Mutational analysis of a minibinder against a CheW-like domain

The site on this target posed a problem of mixed chemistry. Nonpolar side chains on its strands and on a proline-rich loop lay among charged residues, polar residues and backbone groups, so a binder had to cover greasy surface without stranding polar atoms away from water. The target was a CheW-like domain-containing protein from unclassified Nitrospinota, and the sequence used may be a single domain of it. The binder was a helical miniprotein of 84 residues. All structures and changes in binding came from computational prediction, and none was measured in the laboratory.

Target sequence: MNLIVFLLENARYSLDVKNVEEIIPLPYITPLANLPSFIRGIINLRGAAVPVVDLRKRIGLKSKSDELNDTVIIVNFHDTITGLIVDRVLYVIDVYEDQFIPPPEMLNGIDVKYMYAAVQVDKQLTVVLNLDNILTLKEREELLGLDVCHADIG

Starting binder sequence: RSLREKVRAKFSEEEIEELRDLYIETIEEAGETGNLGLAAFILFLLAYFLDKDELREFISEQSEFAREFYEENLEDLEKFYARN

Predicted starting complex, target first:
């Protein structure tokens, strides 16, 4: 299994590469009204309107100014194309199932629900994010509705 | 065999000692940045490797933040140990 490793606020997080379509520098974001605060707006990806999530805000981290090197990870998850804004992409690692430390079954707090497992490689810890809890079914349906409205306009 | 025993069996004692040091450092860094969700997650990962007496002893040797954070989560840790 391959994980893409990235930074949020000095901690390492990761996602399964199978859900990643591409990685781009943070482009201009068109703001939209009446969206949850963790949705920054939309970007133009080769003519398609793609909503972007401020991953720091989504997982409950302290407010932080945008940085010059912010990056967008474009993910495709359950037929929904979404951008995830992260501080910086670091590298890709190849991991085996026996390296996963599963979350304790008793943790159901809102701040920990985004975490799928931990992996330790070469004395570095990374947290594998749970995309199902970062983009819920209801939120994905709302994001698809935005694409439909944008297509009607343009 | 419990999930805790299965997870612990994947690691040698030497690896567990290295993990303890990495995890406590991560807890303290998460506390400095206000990432208390990560700090809690990692604290409960320690509970996979250390029983409640071992965890208490290990934490007692750490920073004031780590000791205070452990105390704030002690009730939930005891529930975790009772079920695992």
């Amino acid at each position: 299994m391959n994980l893409i490793v990235f930074l949020l606020e000095n901690a390492r997080y990761s996602l399964d590469v199978k859900n990643v379509e591409e990685i781009i520098p943070l482009p201009y974001i068109t703001p939209l009204a009446n969206l949850p605060s963790f949705i920054r707006g939309i970007i133009n990806l080769r003519g398609a309107a793609v909503p972007v999530v401020d991953l720091r805000k989504r997982i409950g981290l302290k407010s932080k100014s945008d940085e010059l090197n912010d990056t967008v990870i474009i993910v495709n998850f359950h037929d929904t194309i979404t951008g995830l804004i992260v501080d910086r992409v670091l590298y890709v690692i190849d991991v085996y199932e026996d390296q996963f430390i599963p979350p304790p079954e008793m943790l159901n707090g809102i701040d920990v629900k985004y975490m799928y497992a931990a992996v330790q490689v070469d004395k570095q810890l990374t947290v594998v994010l749970n995309l199902d809890n970062i983009l819920t079914l209801k939120e994905r349906e709302e994001l698809l509705g935005l694409d439909v409205c944008h297509a009607d306009i343009g | 065999r419990s999930l805790r025993e299965k997870v612990r069996a994947k690691f040698s004692e030497e690896e567990i000692e290295e993990l303890r040091d990495l995890y406590i450092e991560t807890i303290e860094e998460a506390g400095e940045t206000g990432n208390l969700g990560l700090a809690a997650f990692i604290l409960f990962l320690l509970a996979y490797f250390l029983d409640k007496d071992e965890l208490r002893e290990f934490i007692s040797e750490q920073s004031e933040f780590a000791r205070e954070f452990y105390e704030e989560n002690l009730e939930d840790l005891e529930k975790f140990y009772a079920r695992n």

Each step mutated the working design, meaning the best binder up to that point, and was compared with it. The starting binder could not be placed on the target with confidence.

Step 1. p.Tyr23Met + p.Arg83Asn was predicted to boost binding greatly. The binder now took up a defined position, with Met23 in helix 2 against target Leu125 and Asn83 in helix 5 against target Met106. A flexible, nonpolar methionine may have suited the leucine better than a rigid tyrosine, and asparagine removed a long, charged side chain from a spot near the target's methionine. Neither mutation was tested alone, so the credit could not be divided. Both were carried forward.

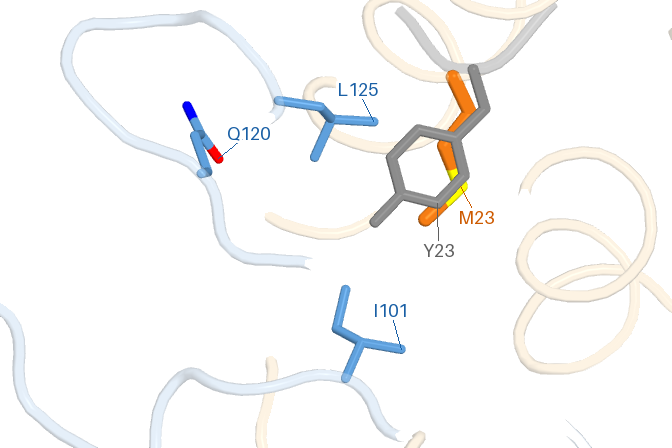
The p.Tyr23Met site with target Ile101, Gln120 and Leu125, showing the old side chain in gray, the new one in orange and target residues in blue. Dashes in these pictures mark polar contacts in a single prediction; the text follows the consensus of the predictions, so the two can differ.

Step 2. With p.Leu19Arg, predicted affinity decreased. Leu19, in helix 2, had rested against target Ile101 and Gln120. Arginine stayed with Gln120 and hydrogen-bonded to it, but left Ile101. Binder Val7 also lost contact with target Pro102, and binder Lys10 lost its hydrogen bond to the backbone of target Phe100. The new polar bond apparently did not repay these losses, and Leu19 was retained.

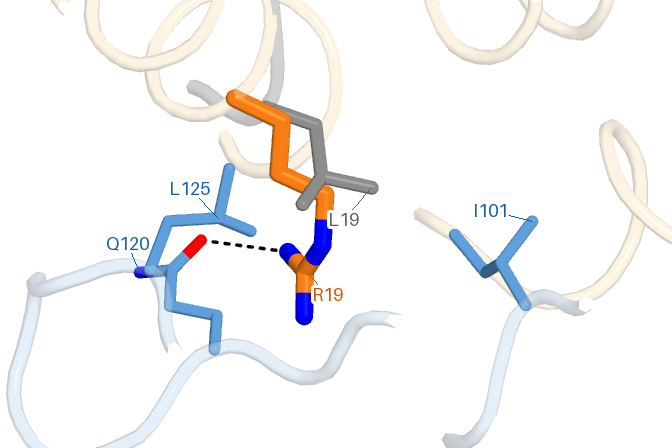
The p.Leu19Arg site with target Ile101, Gln120 and Leu125.

Step 3. p.Leu19Val underperformed severely in silico. Where leucine had bridged target Ile101 and Gln120, the valine variant gave no reliable binding arrangement at all. Valine is also nonpolar, but it is shorter and less suited to a helix, so reach or helix stability may have been lacking. The mutation was discarded.

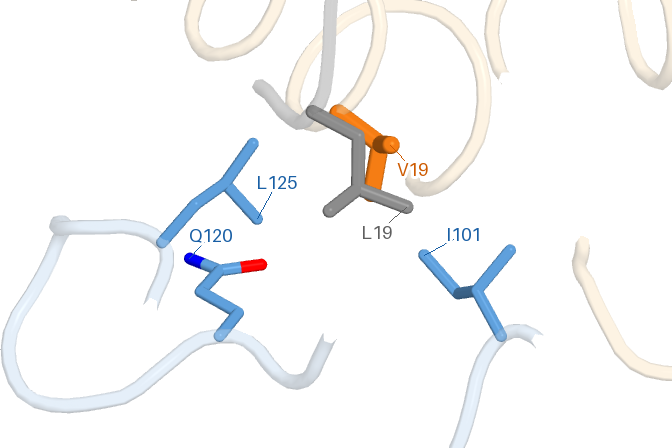
The p.Leu19Val site with target Ile101, Gln120 and Leu125.

Step 4. p.Asn35Asp + p.Lys79Arg was computed to be unfavorable. Asn35, in a binder loop, had hydrogen-bonded to target Tyr13 and touched target Leu61, and aspartate kept only the leucine contact. In helix 5, Arg79 reached target Met106, which the lysine had not steadily done, while binder Tyr48 lost target Pro104. Trading a hydrogen-bonded amide for a charge beside a leucine was a plausible cost, although the two mutations were not separated. Neither was kept.

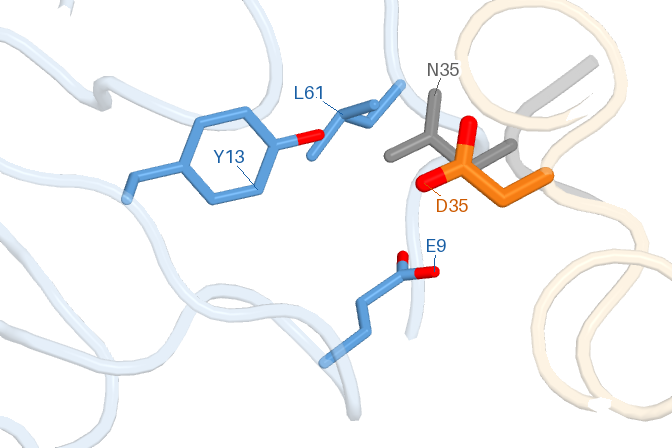
The p.Asn35Asp site with target Glu9, Tyr13 and Leu61.

Step 5. Predicted affinity increased with p.Ala40Lys. The alanine in helix 3 had made no consistent contact with the target, whereas lysine extended to target Leu107, probably using the hydrocarbon portion of its side chain. Elsewhere, binder Glu18 gained contact with target Gln120, and binder Val7 lost target Pro102. Lys40 entered the working design.

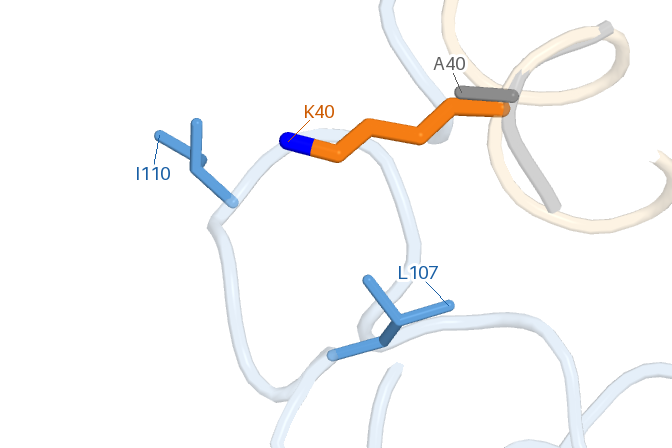
The p.Ala40Lys site with target Leu107 and Ile110.

Step 6. p.Leu19Arg, now made alongside Lys40, was predicted to diminish binding. Arginine again hydrogen-bonded to target Gln120 and gave up target Ile101. This time no other contacts disappeared, which pointed more directly to the loss of leucine's nonpolar fit as the cost. The working design was unchanged.

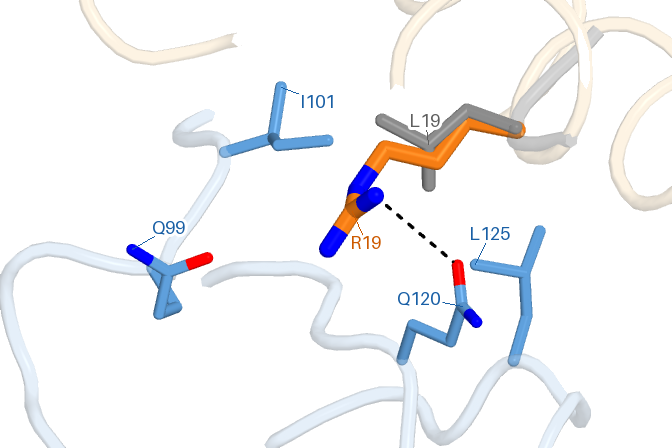
The p.Leu19Arg site with target Gln99, Ile101, Gln120 and Leu125.

Step 7. For p.Leu19Phe, the computed effect was unfavorable. Phenylalanine preserved both of leucine's partners, target Ile101 and Gln120, but the surrounding interface shifted. Binder Leu3, Val7 and Phe41 gained target Glu105, Pro102 and Pro104, respectively, while binder Glu18, Phe41 and Phe44 lost target Gln120, Ala118 and Met106. The bulkier ring may have altered how the binder sat. Taken with the arginine and valine results, this suggested that position 19 depended on leucine's shape as well as its nonpolar character, and leucine stayed.

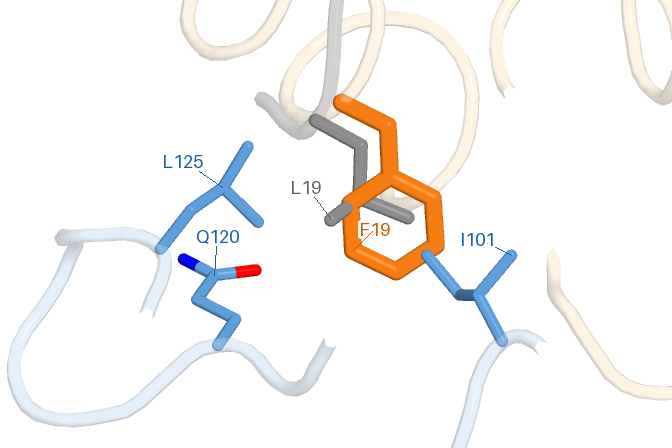
The p.Leu19Phe site with target Ile101, Gln120 and Leu125.

Step 8. The p.Lys10Met variant underperformed in silico. Binder Lys10, in helix 1, had lain against target Asp98 and hydrogen-bonded to the backbone of target Phe100. Methionine, which has no amino group to donate that bond, only grazed target Asp98, Gln99 and Phe100. Binder Val7 regained target Pro102, but binder Glu18 lost target Gln120. This polar edge appeared to suit a charged donor, and Lys10 was retained.

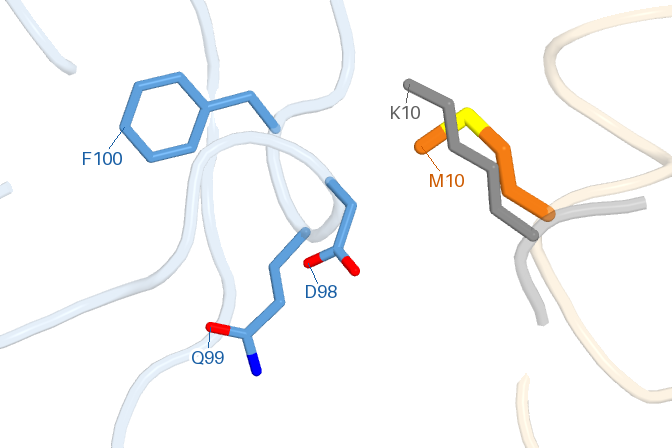
The p.Lys10Met site with target Asp98, Gln99 and Phe100.

Step 9. p.Lys40Met left predicted affinity essentially unchanged. Methionine met target Leu107 as lysine had, although binder Glu18 lost target Gln120. The positive charge at position 40 therefore seemed dispensable. With no clear gain, the working design kept lysine.

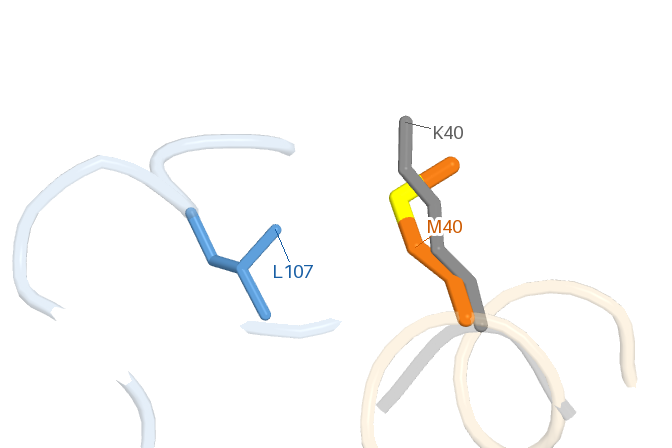
The p.Lys40Met site with target Leu107.

Step 10. p.Lys40His was computed to be about neutral. Histidine maintained the contact with target Leu107 and added target Val112, while the contact between binder Glu18 and target Gln120 again lapsed. Position 40 evidently accepted quite different side chains of sufficient size. Histidine was not adopted.

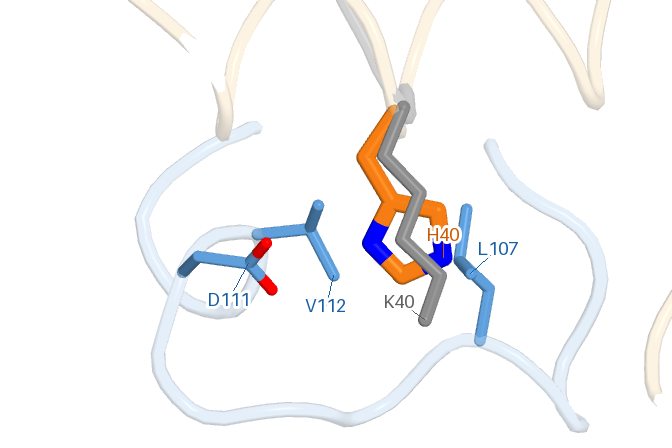
The p.Lys40His site with target Leu107, Asp111 and Val112.

Step 11. With p.Phe11Met, predicted affinity decreased sharply. Phe11, in the loop after the binder's first helix, had pressed against target Ile101. With methionine there, the complex could no longer be modelled with confidence. The rigid ring may have supplied a surface, or a support for the loop, that a flexible chain could not. Phe11 was retained.

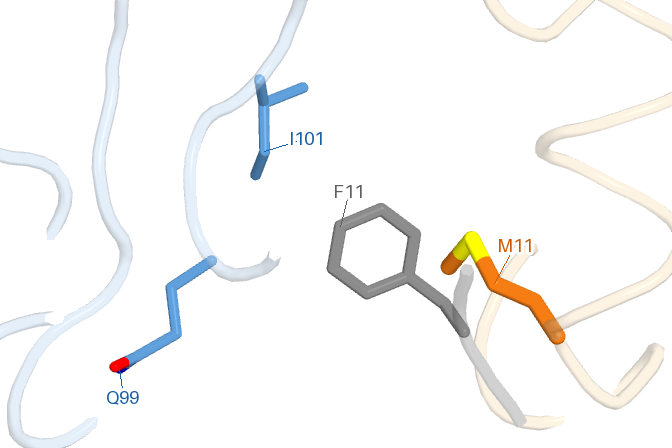
The p.Phe11Met site with target Gln99 and Ile101.

Step 12. p.Tyr48Glu + p.Phe80Met was computed to be strongly unfavorable. Tyr48, in helix 3, had covered target Ile101 and Pro104 and hydrogen-bonded to the backbone of target Pro102. Glutamate kept only Pro104, which Met80 in helix 5 also touched, as Phe80 had. Binder Met23, Lys40 and Leu45 gained target Ile101, Ile110 and Pro103, respectively, while binder Glu18, Lys40 and Phe41 lost target Gln120, Leu107 and Ala118. A carboxylate cannot donate a hydrogen bond to a backbone carbonyl and is costly to bury, so position 48 was the likelier cause, though it was not isolated. Both mutations were dropped.

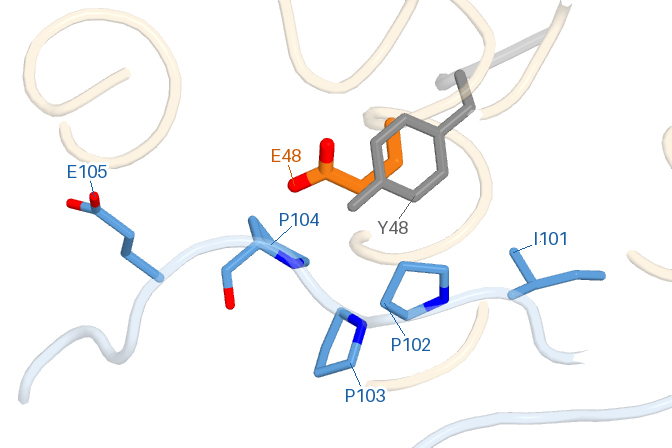
The p.Tyr48Glu site with target Ile101, Pro102, Pro103, Pro104 and Glu105.

Step 13. The p.Leu3Glu variant outperformed the working design in silico. Leu3, in helix 1, had only brushed target Pro104. Glutamate settled against target Pro104 and Glu105 and hydrogen-bonded to the Glu105 backbone, which apparently outweighed the proximity of the two negative charges. Binder Asp76 gained target Met106, while binder Glu18 and Lys40 loosened from target Gln120 and Leu107. Glu3 was carried forward.

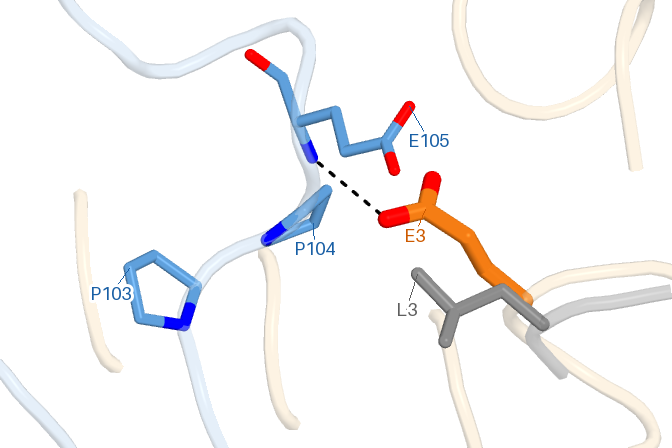
The p.Leu3Glu site with target Pro103, Pro104 and Glu105.

Step 14. p.Leu19Arg + p.Thr33Val was predicted to diminish binding. Arg19 once more exchanged target Ile101 for a hydrogen bond to target Gln120, although binder Val7 now reached Ile101. Position 33, in helix 2, remained marginal: threonine had skimmed target Glu9, Asn10 and Lys62, and valine skimmed Glu9 and Asn10. The earlier results for arginine alone made it the probable cause, leaving the effect of valine unresolved. Neither was kept.

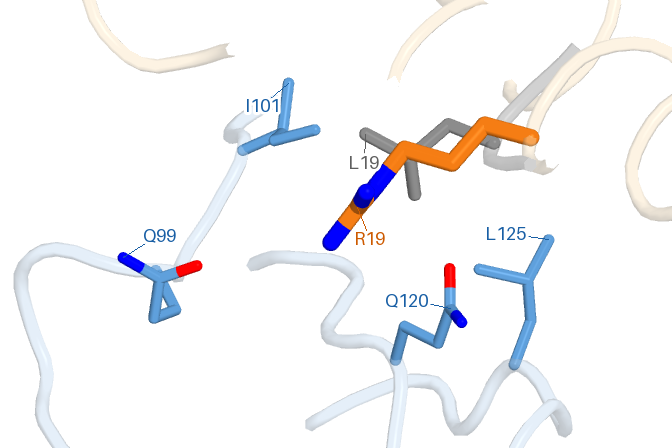
The p.Leu19Arg site with target Gln99, Ile101, Gln120 and Leu125.

Step 15. p.Asp76Ile made little difference in silico. Asp76, in helix 5, had lain against target Met106, whereas isoleucine came only marginally into contact with target Met106 and Leu107. A nonpolar side chain near nonpolar partners thus brought no evident benefit without a close fit. Asp76 stayed.

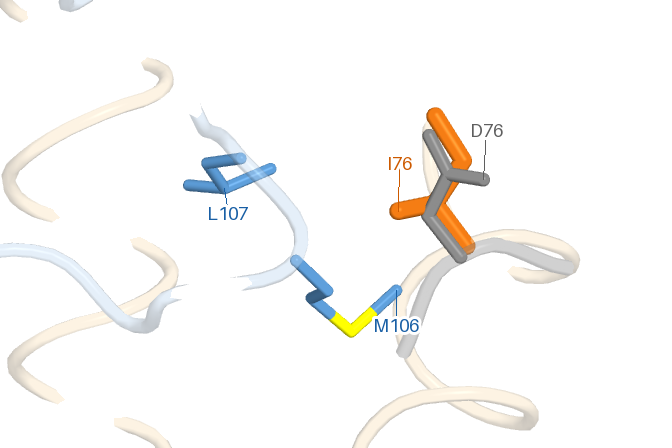
The p.Asp76Ile site with target Met106 and Leu107.

Step 16. After p.Lys79Glu, predicted affinity held roughly steady. Both side chains touched target Met106 from helix 5, and binder Phe41 added a contact with target Val112. Tolerance of a charge reversal suggested that the charged tip contributed little here. The working design kept Lys79.

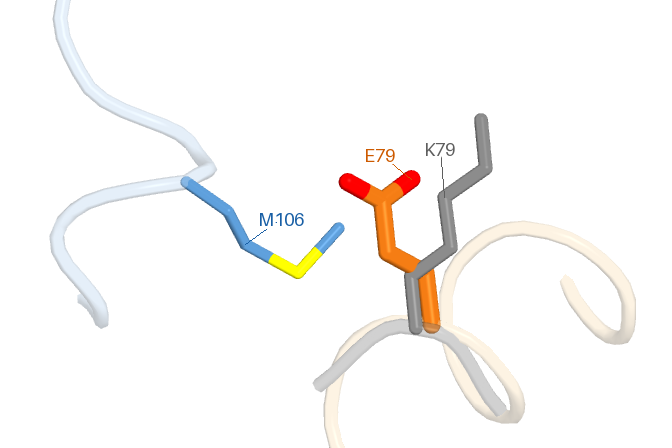
The p.Lys79Glu site with target Met106.

Step 17. p.Glu3Arg + p.Phe41Met underperformed in silico. Arg3 replaced the like-charge pairing with a salt bridge to target Glu105, and its backbone hydrogen bond went to target Pro103 instead of Glu105. In helix 3, Phe41 had spanned target Pro103, Met115, Ala117, Ala118 and Val127, but methionine retained only Met115. Binder Leu38 lost target Met115, and binder Asp76 and Phe80 lost target Met106, although binder Val7 and Tyr48 gained target Pro102 and binder Leu45 gained target Pro104. Uncovering the nonpolar patch probably cost more than the salt bridge could return, but the mutations were not tested separately. Both were discarded.

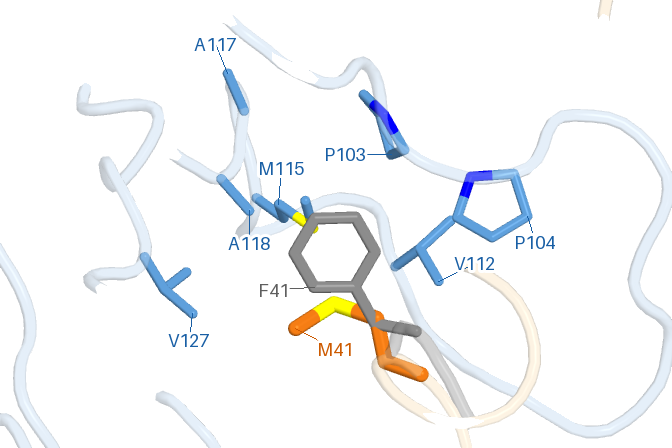
The p.Phe41Met site with target Pro103, Pro104, Val112, Met115, Ala117, Ala118 and Val127.

Step 18. p.Lys40Ala, a return to the starting residue, was computed to be unfavorable. Lysine by now only grazed target Leu107, as did alanine, so the contacts did not explain the difference. The result nevertheless agreed with step 5, and Lys40 was retained.

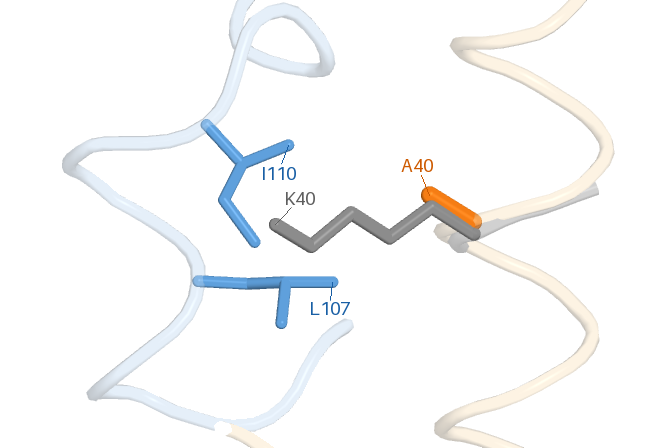
The p.Lys40Ala site with target Leu107 and Ile110.

The best design overall was that of step 13, which carried p.Leu3Glu + p.Tyr23Met + p.Ala40Lys + p.Arg83Asn. It far outperformed the starting binder in silico, and its interface was predicted with confidence. Met23, Lys40 and Asn83 were not among its steady contacts, so any contribution they made there may have been indirect.

Final binder sequence: RSEREKVRAKFSEEEIEELRDLMIETIEEAGETGNLGLAKFILFLLAYFLDKDELREFISEQSEFAREFYEENLEDLEKFYANN

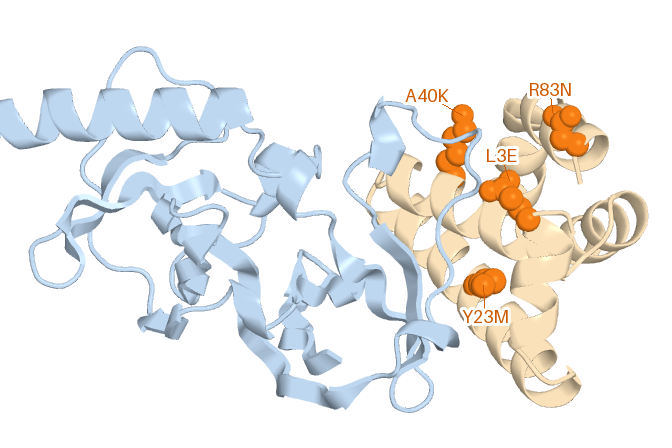
The whole final complex, with the target in pale blue, the binder in pale orange and the side chains that differ from the start as orange spheres.

The predictions favored a closely fitted nonpolar center. Target Ile101 was enclosed by binder Phe11, Leu19, Leu45, Tyr48 and Phe49, and binder Phe41 covered the patch from target Pro103 to the strand residues Ala117, Ala118 and Val127. Binder Phe44 and Phe80 lay over target Pro104 and Met106, Leu22 against target Leu125, and Leu38 against target Met115. The clearest preferences were leucine at binder position 19 and phenylalanine at 11. Support for Phe41 and Tyr48 came from their contacts and from paired mutations, and the roles of Leu22, Leu38, Phe44, Leu45 and Phe49 rested on contacts alone.

Around this center, the predictions favored hydrogen bonds to the target's backbone, from binder Glu3 to Glu105, Lys10 to Phe100 and Tyr48 to Pro102. Binder Asn35 and Glu18 added bonds to target Tyr13 and Gln120. Binder position 40 did better with a side chain larger than alanine, with lysine, methionine and histidine about equal, while positions 76 and 79 tolerated the substitutions tried. The changes to avoid, by these predictions, were shrinking, enlarging or charging Leu19, replacing the central aromatic rings with flexible or acidic side chains, removing the donor at position 10, and gaining a polar contact at the expense of nonpolar fit.